A tryptophan on a strand, just beyond a highly charged loop and just before a short helix, marks the binding site on this DksA C4-type domain-containing protein from Streptomyces. The binder is an antibody Fv with heavy (HC) and light (LC) chains, each numbered sequentially. Residues without a chain label belong to the target. All structures and binding changes here are computed, and none is measured experimentally.

Target: MLAVSERVTGLNGAPDQTIWHKPVGRIVDEWQNIACSAEEGILSPRAKEDVPIRLDRENEAWCPDCLNLHRQQRRATTQEPPR

Starting Fv: VH: QVQLQESGPGLVAPSQSLSITCTVSGFSLTSYIVNWVRQPPGKGLEWLGMIDSGGTTNYNSALKSRLSISKDNSKSQVFLKMNSLHTDDTARYYCARSENNVMDYWGQGTTVTVSS VL: DIVLTQSPASLSASVGETVTITCRASGNANRYLAWYQQKQGKSPQLLVYYASILADGVPSRFSGSGSGTQYSLKINSLQPDDFGSYYCQHFIGGYTFGGGTKLEIK

Backbone model:
């Protein structure tokens, strides 16, 4: 899935986490809108990447809402009913 | 068909080291995380550590000084070593594959008893 | 590290009943929470991940919910095959399991 990263700082010596979001539209004024929120986004985002849905590295995760939206969109594209 | 199978010593004396091998099939170790989890008799699950697709490891902070995880991608094997065993290390030891940081396939586990 | 407290520690119920098991996190888990089922003498199996997404092949009578520090697993219309232990797990910034909930036949 095409995705944009949010870096979340680790606490108490824990490593930083990368949270992947589904982007919406173009970057405007260094702001990237994300699919999980009409009001929130990522300031000065890194380049968008084609990230596999299956994550195989530590300290990475999907935003739960973005992942759920992707799963719903795939069902609609394959014409499978929602569960 | 995804499978994981643990193989260990069964009985080990205190102060010695534990070595367990997880043999996997149906997926590549270069594409998935593998975790180690243990369960003492009648008790809950305890995460021990993991090795990711690129070979990076992470360990339970309480056990880190005694644990080592490695793998051989060509043999489809993941290795757990634990030093300085005590009787409290008696447990069933599992390896489990992760997808999206959750363990979707588990081995059957192998029982390790630490006793004189 | 986040500590997960499950309640109840054990529960007796009859086939056909609906039960709810809870998992409280010591800090905001941000829905990075999974539920596992372990039947007596068997390996754990994934039920729910990201708080509410059912794993493939899991019956729809199972559902997960929650956000922040409070999470639940609900089992509608208990079947004989549903008895066993249930564990929640947090999986971002550290990996921790809850203490478990044992679901027994009444």
């Amino acid at each position: 899935m095409l995705a944009v990263s949010e870096r979340v700082t680790g606490l108490n010596g824990a490593p930083d986490q990368t949270i992947w979001h589904k982007p919406v539209g173009r970057i405007v004024d260094e702001w990237q809108n994300i699919a999980c929120s009409a009001e929130e986004g990522i300031l000065s985002p890194r380049a968008k990447e084609d990230v596999p849905i299956r994550l195989d590295r530590e300290n990475e995760a999907w935003c739960p809402d973005c992942l759920n939206l992707h799963r719903q969109q795939r069902r609609a594209t394959t014409q499978e009913p929602p569960r | 068909q995804v499978q994981l199978q643990e193989s260990g010593p069964g009985l080990v004396a205190p102060s010695q080291s534990l070595s367990i091998t997880c043999t996997v099939s149906g997926f590549s170790l270069t594409s998935y995380i593998v975790n180690w989890v243990r369960q003492p008799p009648g008790k809950g699950l305890e995460w021990l550590g993991m090795i990711d697709s690129g070979g990076t490891t992470n360990y339970n902070s309480a056990l880190k000084s005694r644990l080592s995880i490695s793998k051989d991608n060509s043999k489809s094997q993941v290795f757990l070593k634990m030093n300085s065993l005590h009787t409290d290390d008696t447990a069933r030891y599992y390896c489990a594959r992760s997808e999206n940081n959750v363990m979707d396939y588990w081995g059957q586990g192998t029982t390790v008893t630490v006793s004189s | 590290d986040i500590v997960l407290t499950q309640s109840p520690a054990s529960l007796s119920a009859s086939v056909g009943e609906t039960v709810t098991i809870t998992c409280r996190a010591s800090g905001n888990a941000n829905r990075y929470l999974a539920w596992y089922q372990q039947k007596q003498g068997k390996s754990p199996q994934l039920l729910v991940y990201y708080a509410s997404i059912l794993a493939d092949g899991v019956p729809s009578r199972f559902s997960g919910s929650g956000s922040g520090t409070q999470y639940s697993l609900k089992i509608n219309s208990l079947q004989p095959d549903d008895f066993g232990s249930y564990y929640c797990q947090h999986f971002i910034g550290g990996y921790t399991f809850g203490g478990g909930t044992k679901l027994e036949i009444k």

Initially, the HC faces the loop around Arg54 to Glu58, while the LC covers Trp62 and the helix beginning at Pro64. Each design is compared with the reference, the best sequence so far.

## Design 1

Mutating LC Asn30 to Arg and LC Arg31 to Lys gives a better predicted binder. LC Asn30 only grazes Pro64, whereas the longer, positive arginine forms a salt bridge with Glu6. LC Lys31 preserves the Pro64 packing and Asp65 salt bridge. The added charge pair plausibly outweighs backbone hydrogen bonds lost elsewhere, to Glu60 and Trp62. This design becomes the reference.

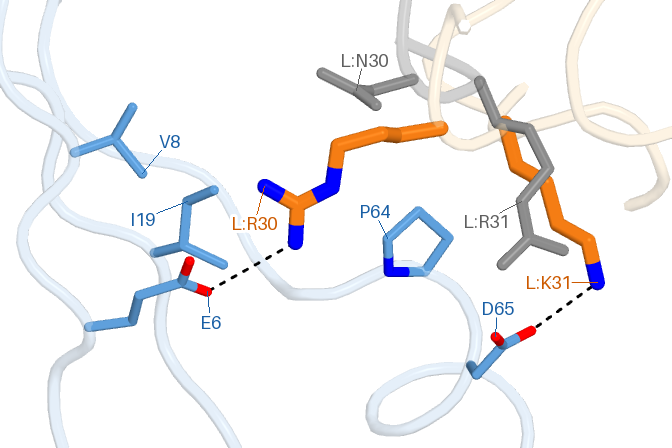
LC Asn30 to Arg and LC Arg31 to Lys near Glu6, Pro64 and Asp65, with old side chains gray, new ones orange and target residues blue. Throughout, dashed lines are the polar contacts of just the one model drawn; some don't hold up in repeat predictions, and the text doesn't count them.

## Design 2

With HC Ser31 to Gly and HC Gly54 to Ser, computed binding is essentially unchanged. HC position 31 bonds to Arg54 through its backbone, which glycine does equally well. HC Ser54 rests against Arg57 without evident benefit. The reference stands.

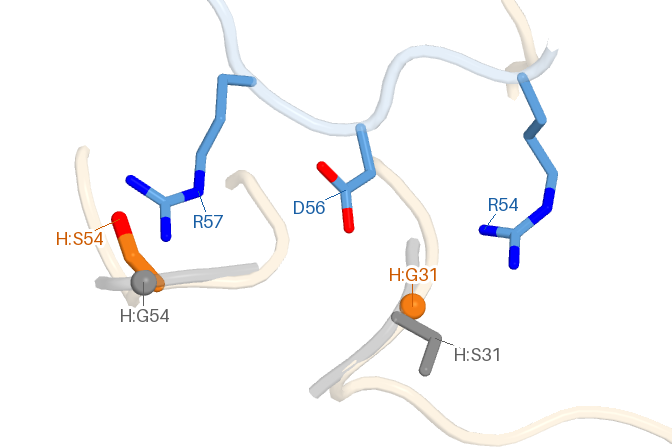
HC Ser31 to Gly and HC Gly54 to Ser, with Arg54, Asp56 and Arg57.

## Design 3

HC Ser31 to Glu with LC Tyr32 to Asn is predicted to be harmful. The glutamate retains the backbone bond to Arg54. LC Tyr32, however, spans Ile19, Ala61 and Pro64 and hydrogen-bonds to the Trp62 backbone, while the smaller asparagine reaches only Pro64. That loss is the likelier cause, and both mutations are dropped.

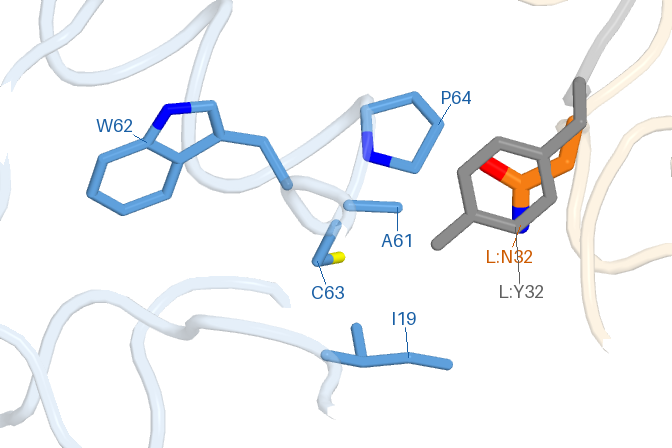
LC Tyr32 to Asn beside Ile19, Ala61, Trp62 and Pro64.

## Design 4

HC Ile33 to Ser and HC Glu99 to Tyr leave predicted binding about the same. The serine trades packing against Asp56 and Arg57 for a hydrogen bond to the Asp56 backbone, and the tyrosine lies against Arg54 as the glutamate does. Neither is kept.

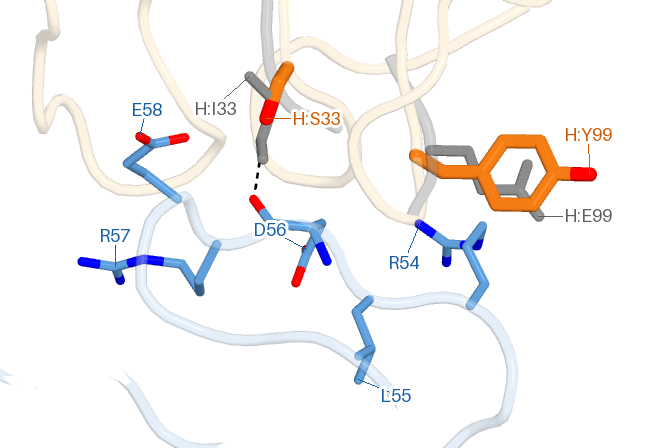
HC Ile33 to Ser and HC Glu99 to Tyr along Arg54, Asp56 and Arg57.

## Design 5

When HC Asn100 and LC Tyr32 both become Trp, the modelled interface deteriorates sharply. In the reference, HC Asn100 hydrogen-bonds to the backbone of Ile53 and Leu55, and LC Tyr32 to that of Trp62. The mutant cannot be placed reliably, so its contacts are unknown, though the bulky indoles may simply not fit. The pair is discarded.

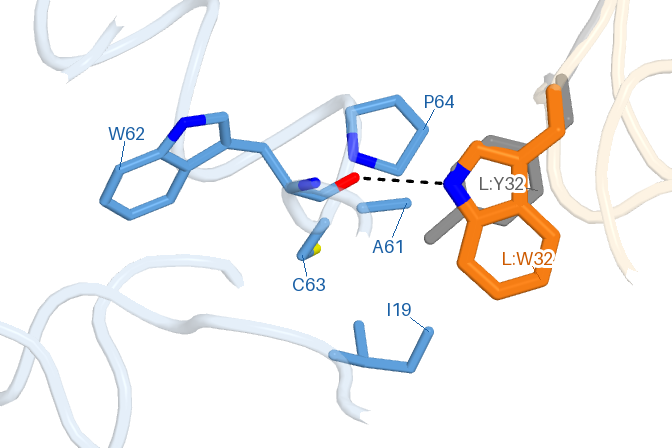
LC Tyr32 to Trp, with Ile19, Ala61, Trp62 and Pro64.

## Design 6

Combining HC Asn101 to Trp with LC Tyr32 to His weakens predicted binding. The tryptophan turns glancing contacts into packing against Arg57, Glu58, Glu60 and Ala61, and bonds to the Glu60 backbone. The histidine keeps only Pro64, suggesting that a shorter ring cannot do the tyrosine's work. The reference is retained.

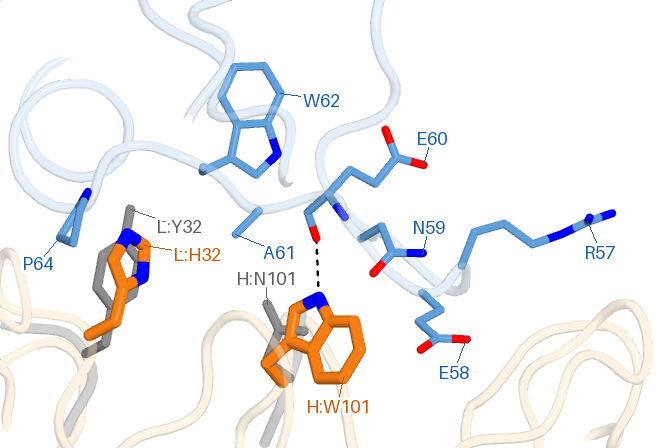
LC Tyr32 to His and HC Asn101 to Trp around Arg57, Glu60, Trp62 and Pro64.

## Design 7

HC Ser31 to Pro plus HC Tyr32 to Arg yields a poorer predicted binder. The backbone bond from HC position 31 to Arg54 disappears, perhaps because proline constrains the loop. The new arginine still lies against Arg54 but brings like charges together. Either could hurt, and neither is adopted.

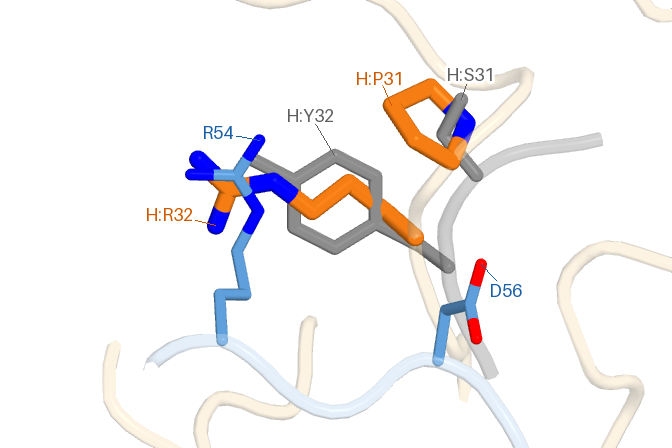
HC Ser31 to Pro and HC Tyr32 to Arg next to Arg54 and Asp56.

## Design 8

HC Asn58 to Lys with LC Ile53 to Leu is predicted to be harmless but no help. The lysine gives up asparagine's hydrogen bond and packing with Glu58 and forms no salt bridge, despite its complementary charge. The leucine shifts the LC contact from Arg71 to Asn68. The reference stays.

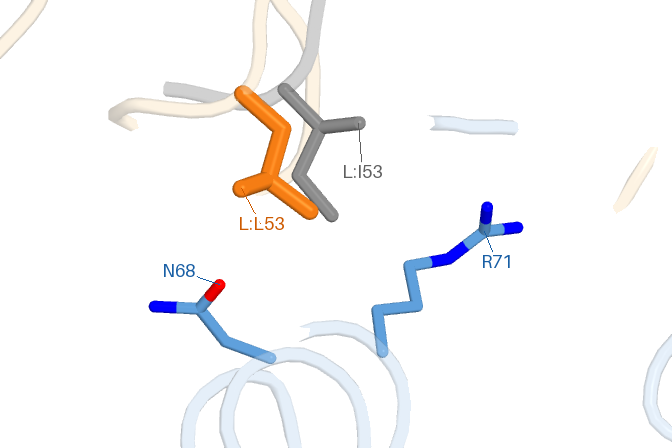
LC Ile53 to Leu facing Asn68 and Arg71.

## Design 9

After HC Glu99 to Asp and LC Ile92 to Leu, computed binding goes up. The aspartate stays against Arg54 and adds a salt bridge to Arg83, the target's last residue. The leucine moves from polar Gln17 to hydrophobic Ile19, a more natural partner. Either may contribute, and both enter the reference.

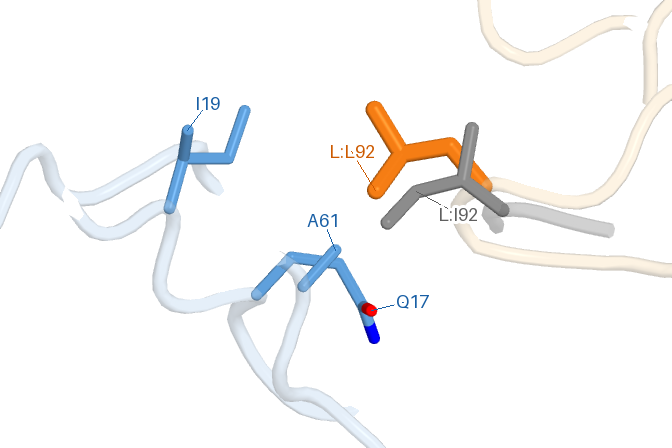
LC Ile92 to Leu among Gln17, Ile19 and Ala61.

## Design 10

With HC Thr56 to Tyr and HC Asn100 to Glu, predicted binding is much weaker. HC position 56 merely brushes Glu58 in either form. The glutamate pairs with Arg71 but abandons the Ile53 and Leu55 backbone, probably because a carboxylate cannot donate hydrogen bonds as an amide does. Both mutations are rejected.

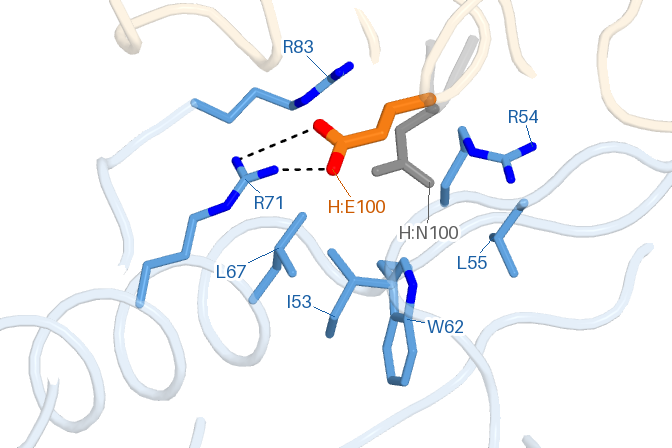
HC Asn100 to Glu, with Ile53, Leu55 and Arg71.

## Design 11

On changing LC Ile53 to Asn and LC Gly93 to Phe, the modelled interface improves. The asparagine replaces simple packing on Asn68 with a hydrogen bond, which suits this polar helix face. The phenylalanine only skims Val8, Gln17 and Ile19, so its share is unclear. Elsewhere, HC Asn100 settles against Arg54. Both mutations are carried forward.

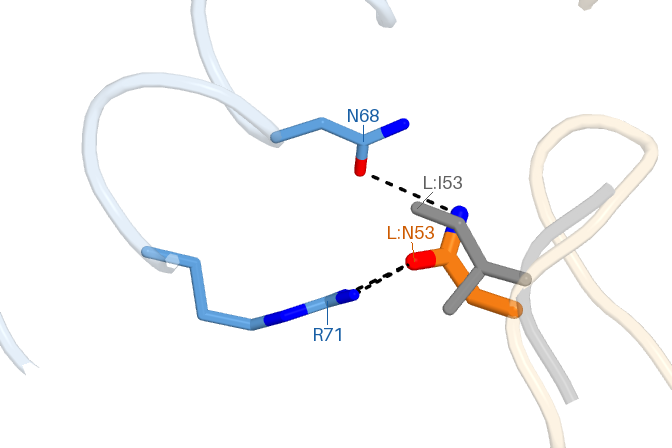
LC Ile53 to Asn beside Asn68 and Arg71.

## Design 12

Computed binding goes down with LC Arg30 to Gly and LC Tyr50 to Phe. Glycine forfeits the Glu6 salt bridge, while phenylalanine keeps the tyrosine's packing on Pro64 and Leu67. The missing charge is the more obvious explanation, and new LC Phe93 contacts with Asn59, Glu60 and Ala61 apparently do not compensate. The reference is unchanged.

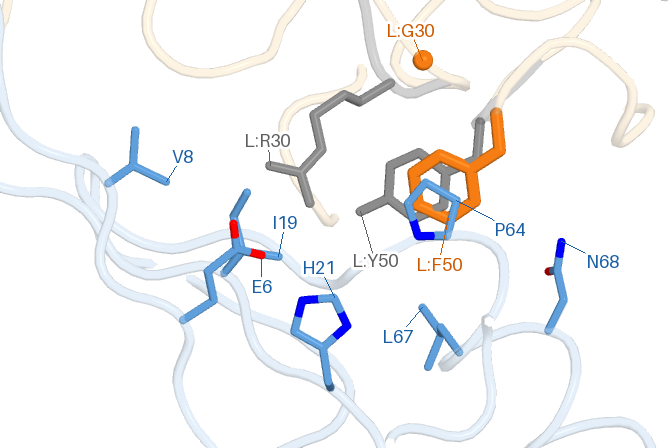
LC Arg30 to Gly and LC Tyr50 to Phe near Glu6, Pro64 and Leu67.

## Design 13

HC Ser53 to Thr with LC Tyr49 to Trp makes a far poorer predicted binder. HC Ser53 grips both the backbone and side chain of Asp56. Threonine loses the backbone-to-backbone and side-chain hydrogen bonds, possibly through crowding by its methyl group. The tryptophan, a framework residue, gains packing on Leu67 and Arg71 but could also disturb the fit. Neither is retained.

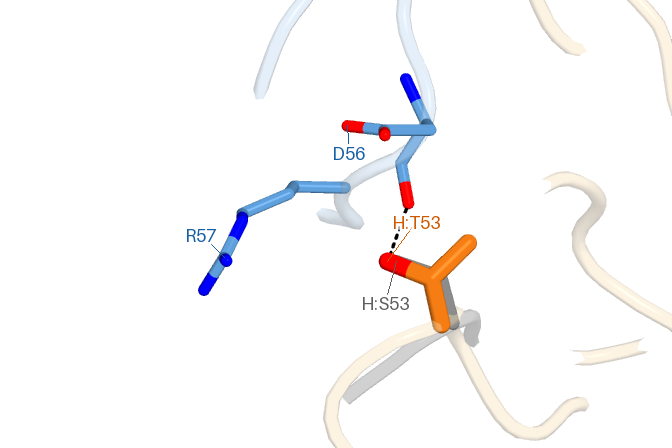
HC Ser53 to Thr against Asp56 and Arg57.

## Design 14

The pairing of HC Asn100 to Gln and LC Asn53 to Tyr is predicted to be harmful. Glutamine still bonds to the Ile53 backbone but loses Leu55 and Arg54, suggesting that length matters as well as the amide. The tyrosine maintains the Asn68 hydrogen bond and adds packing, so it seems less responsible. The reference holds.

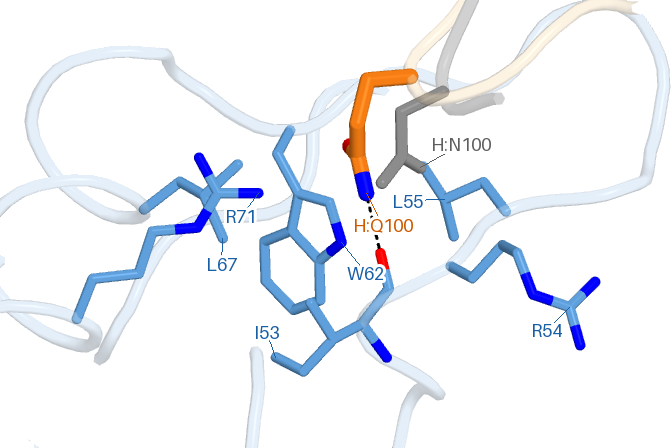
HC Asn100 to Gln alongside Ile53, Arg54 and Leu55.

## Design 15

Reverting HC Asp99 to Glu and LC Arg30 to Asn lowers computed binding. Both acids pack against Arg54, but the asparagine cannot form the Glu6 salt bridge. This again points to LC Arg30, although it is never changed alone. The reversions are set aside.

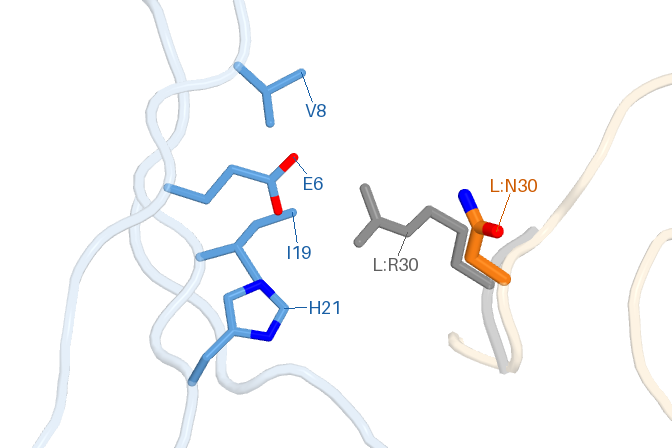
LC Arg30 to Asn, with Glu6, Val8, Ile19 and His21.

## What the predictions favor

Design 11 is the best overall, a much better predicted binder than the start, with a moderately confident modelled interface. It carries HC Asp99 and LC Arg30, Lys31, Asn53, Leu92 and Phe93.

Final Fv: VH: QVQLQESGPGLVAPSQSLSITCTVSGFSLTSYIVNWVRQPPGKGLEWLGMIDSGGTTNYNSALKSRLSISKDNSKSQVFLKMNSLHTDDTARYYCARSDNNVMDYWGQGTTVTVSS VL: DIVLTQSPASLSASVGETVTITCRASGNARKYLAWYQQKQGKSPQLLVYYASNLADGVPSRFSGSGSGTQYSLKINSLQPDDFGSYYCQHFLFGYTFGGGTKLEIK

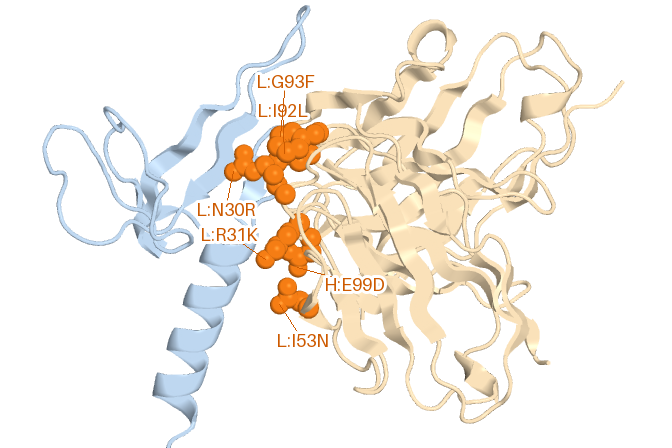
The final complex, with the target pale blue, the binder pale orange and side chains that differ from the start as orange spheres.

Because mutations come in pairs, individual preferences are inferences. Along the charged loop, the predictions favor compact hydrogen-bonding residues: HC Ser53 at Asp56 and HC Asn100 at the Ile53 and Leu55 backbone. HC Tyr32 and Asp99 pack against Arg54, while the Arg83 salt bridge is absent from the final model.

Across the strands and helix, they favor positive side chains at LC positions 30 and 31 for Glu6 and Asp65, and LC Tyr32 between Ile19, Trp62 and Pro64. Hydrophobic LC Leu92 suits Ile19, an aromatic ring at LC position 50 covers Pro64 and Leu67, and polar LC Asn53 matches Asn68.

The changes to avoid, on these predictions, are replacing LC Tyr32, enlarging HC Ser53 or Asn100, removing the charge of LC Arg30, and placing proline at HC position 31 or a positive charge beside Arg54.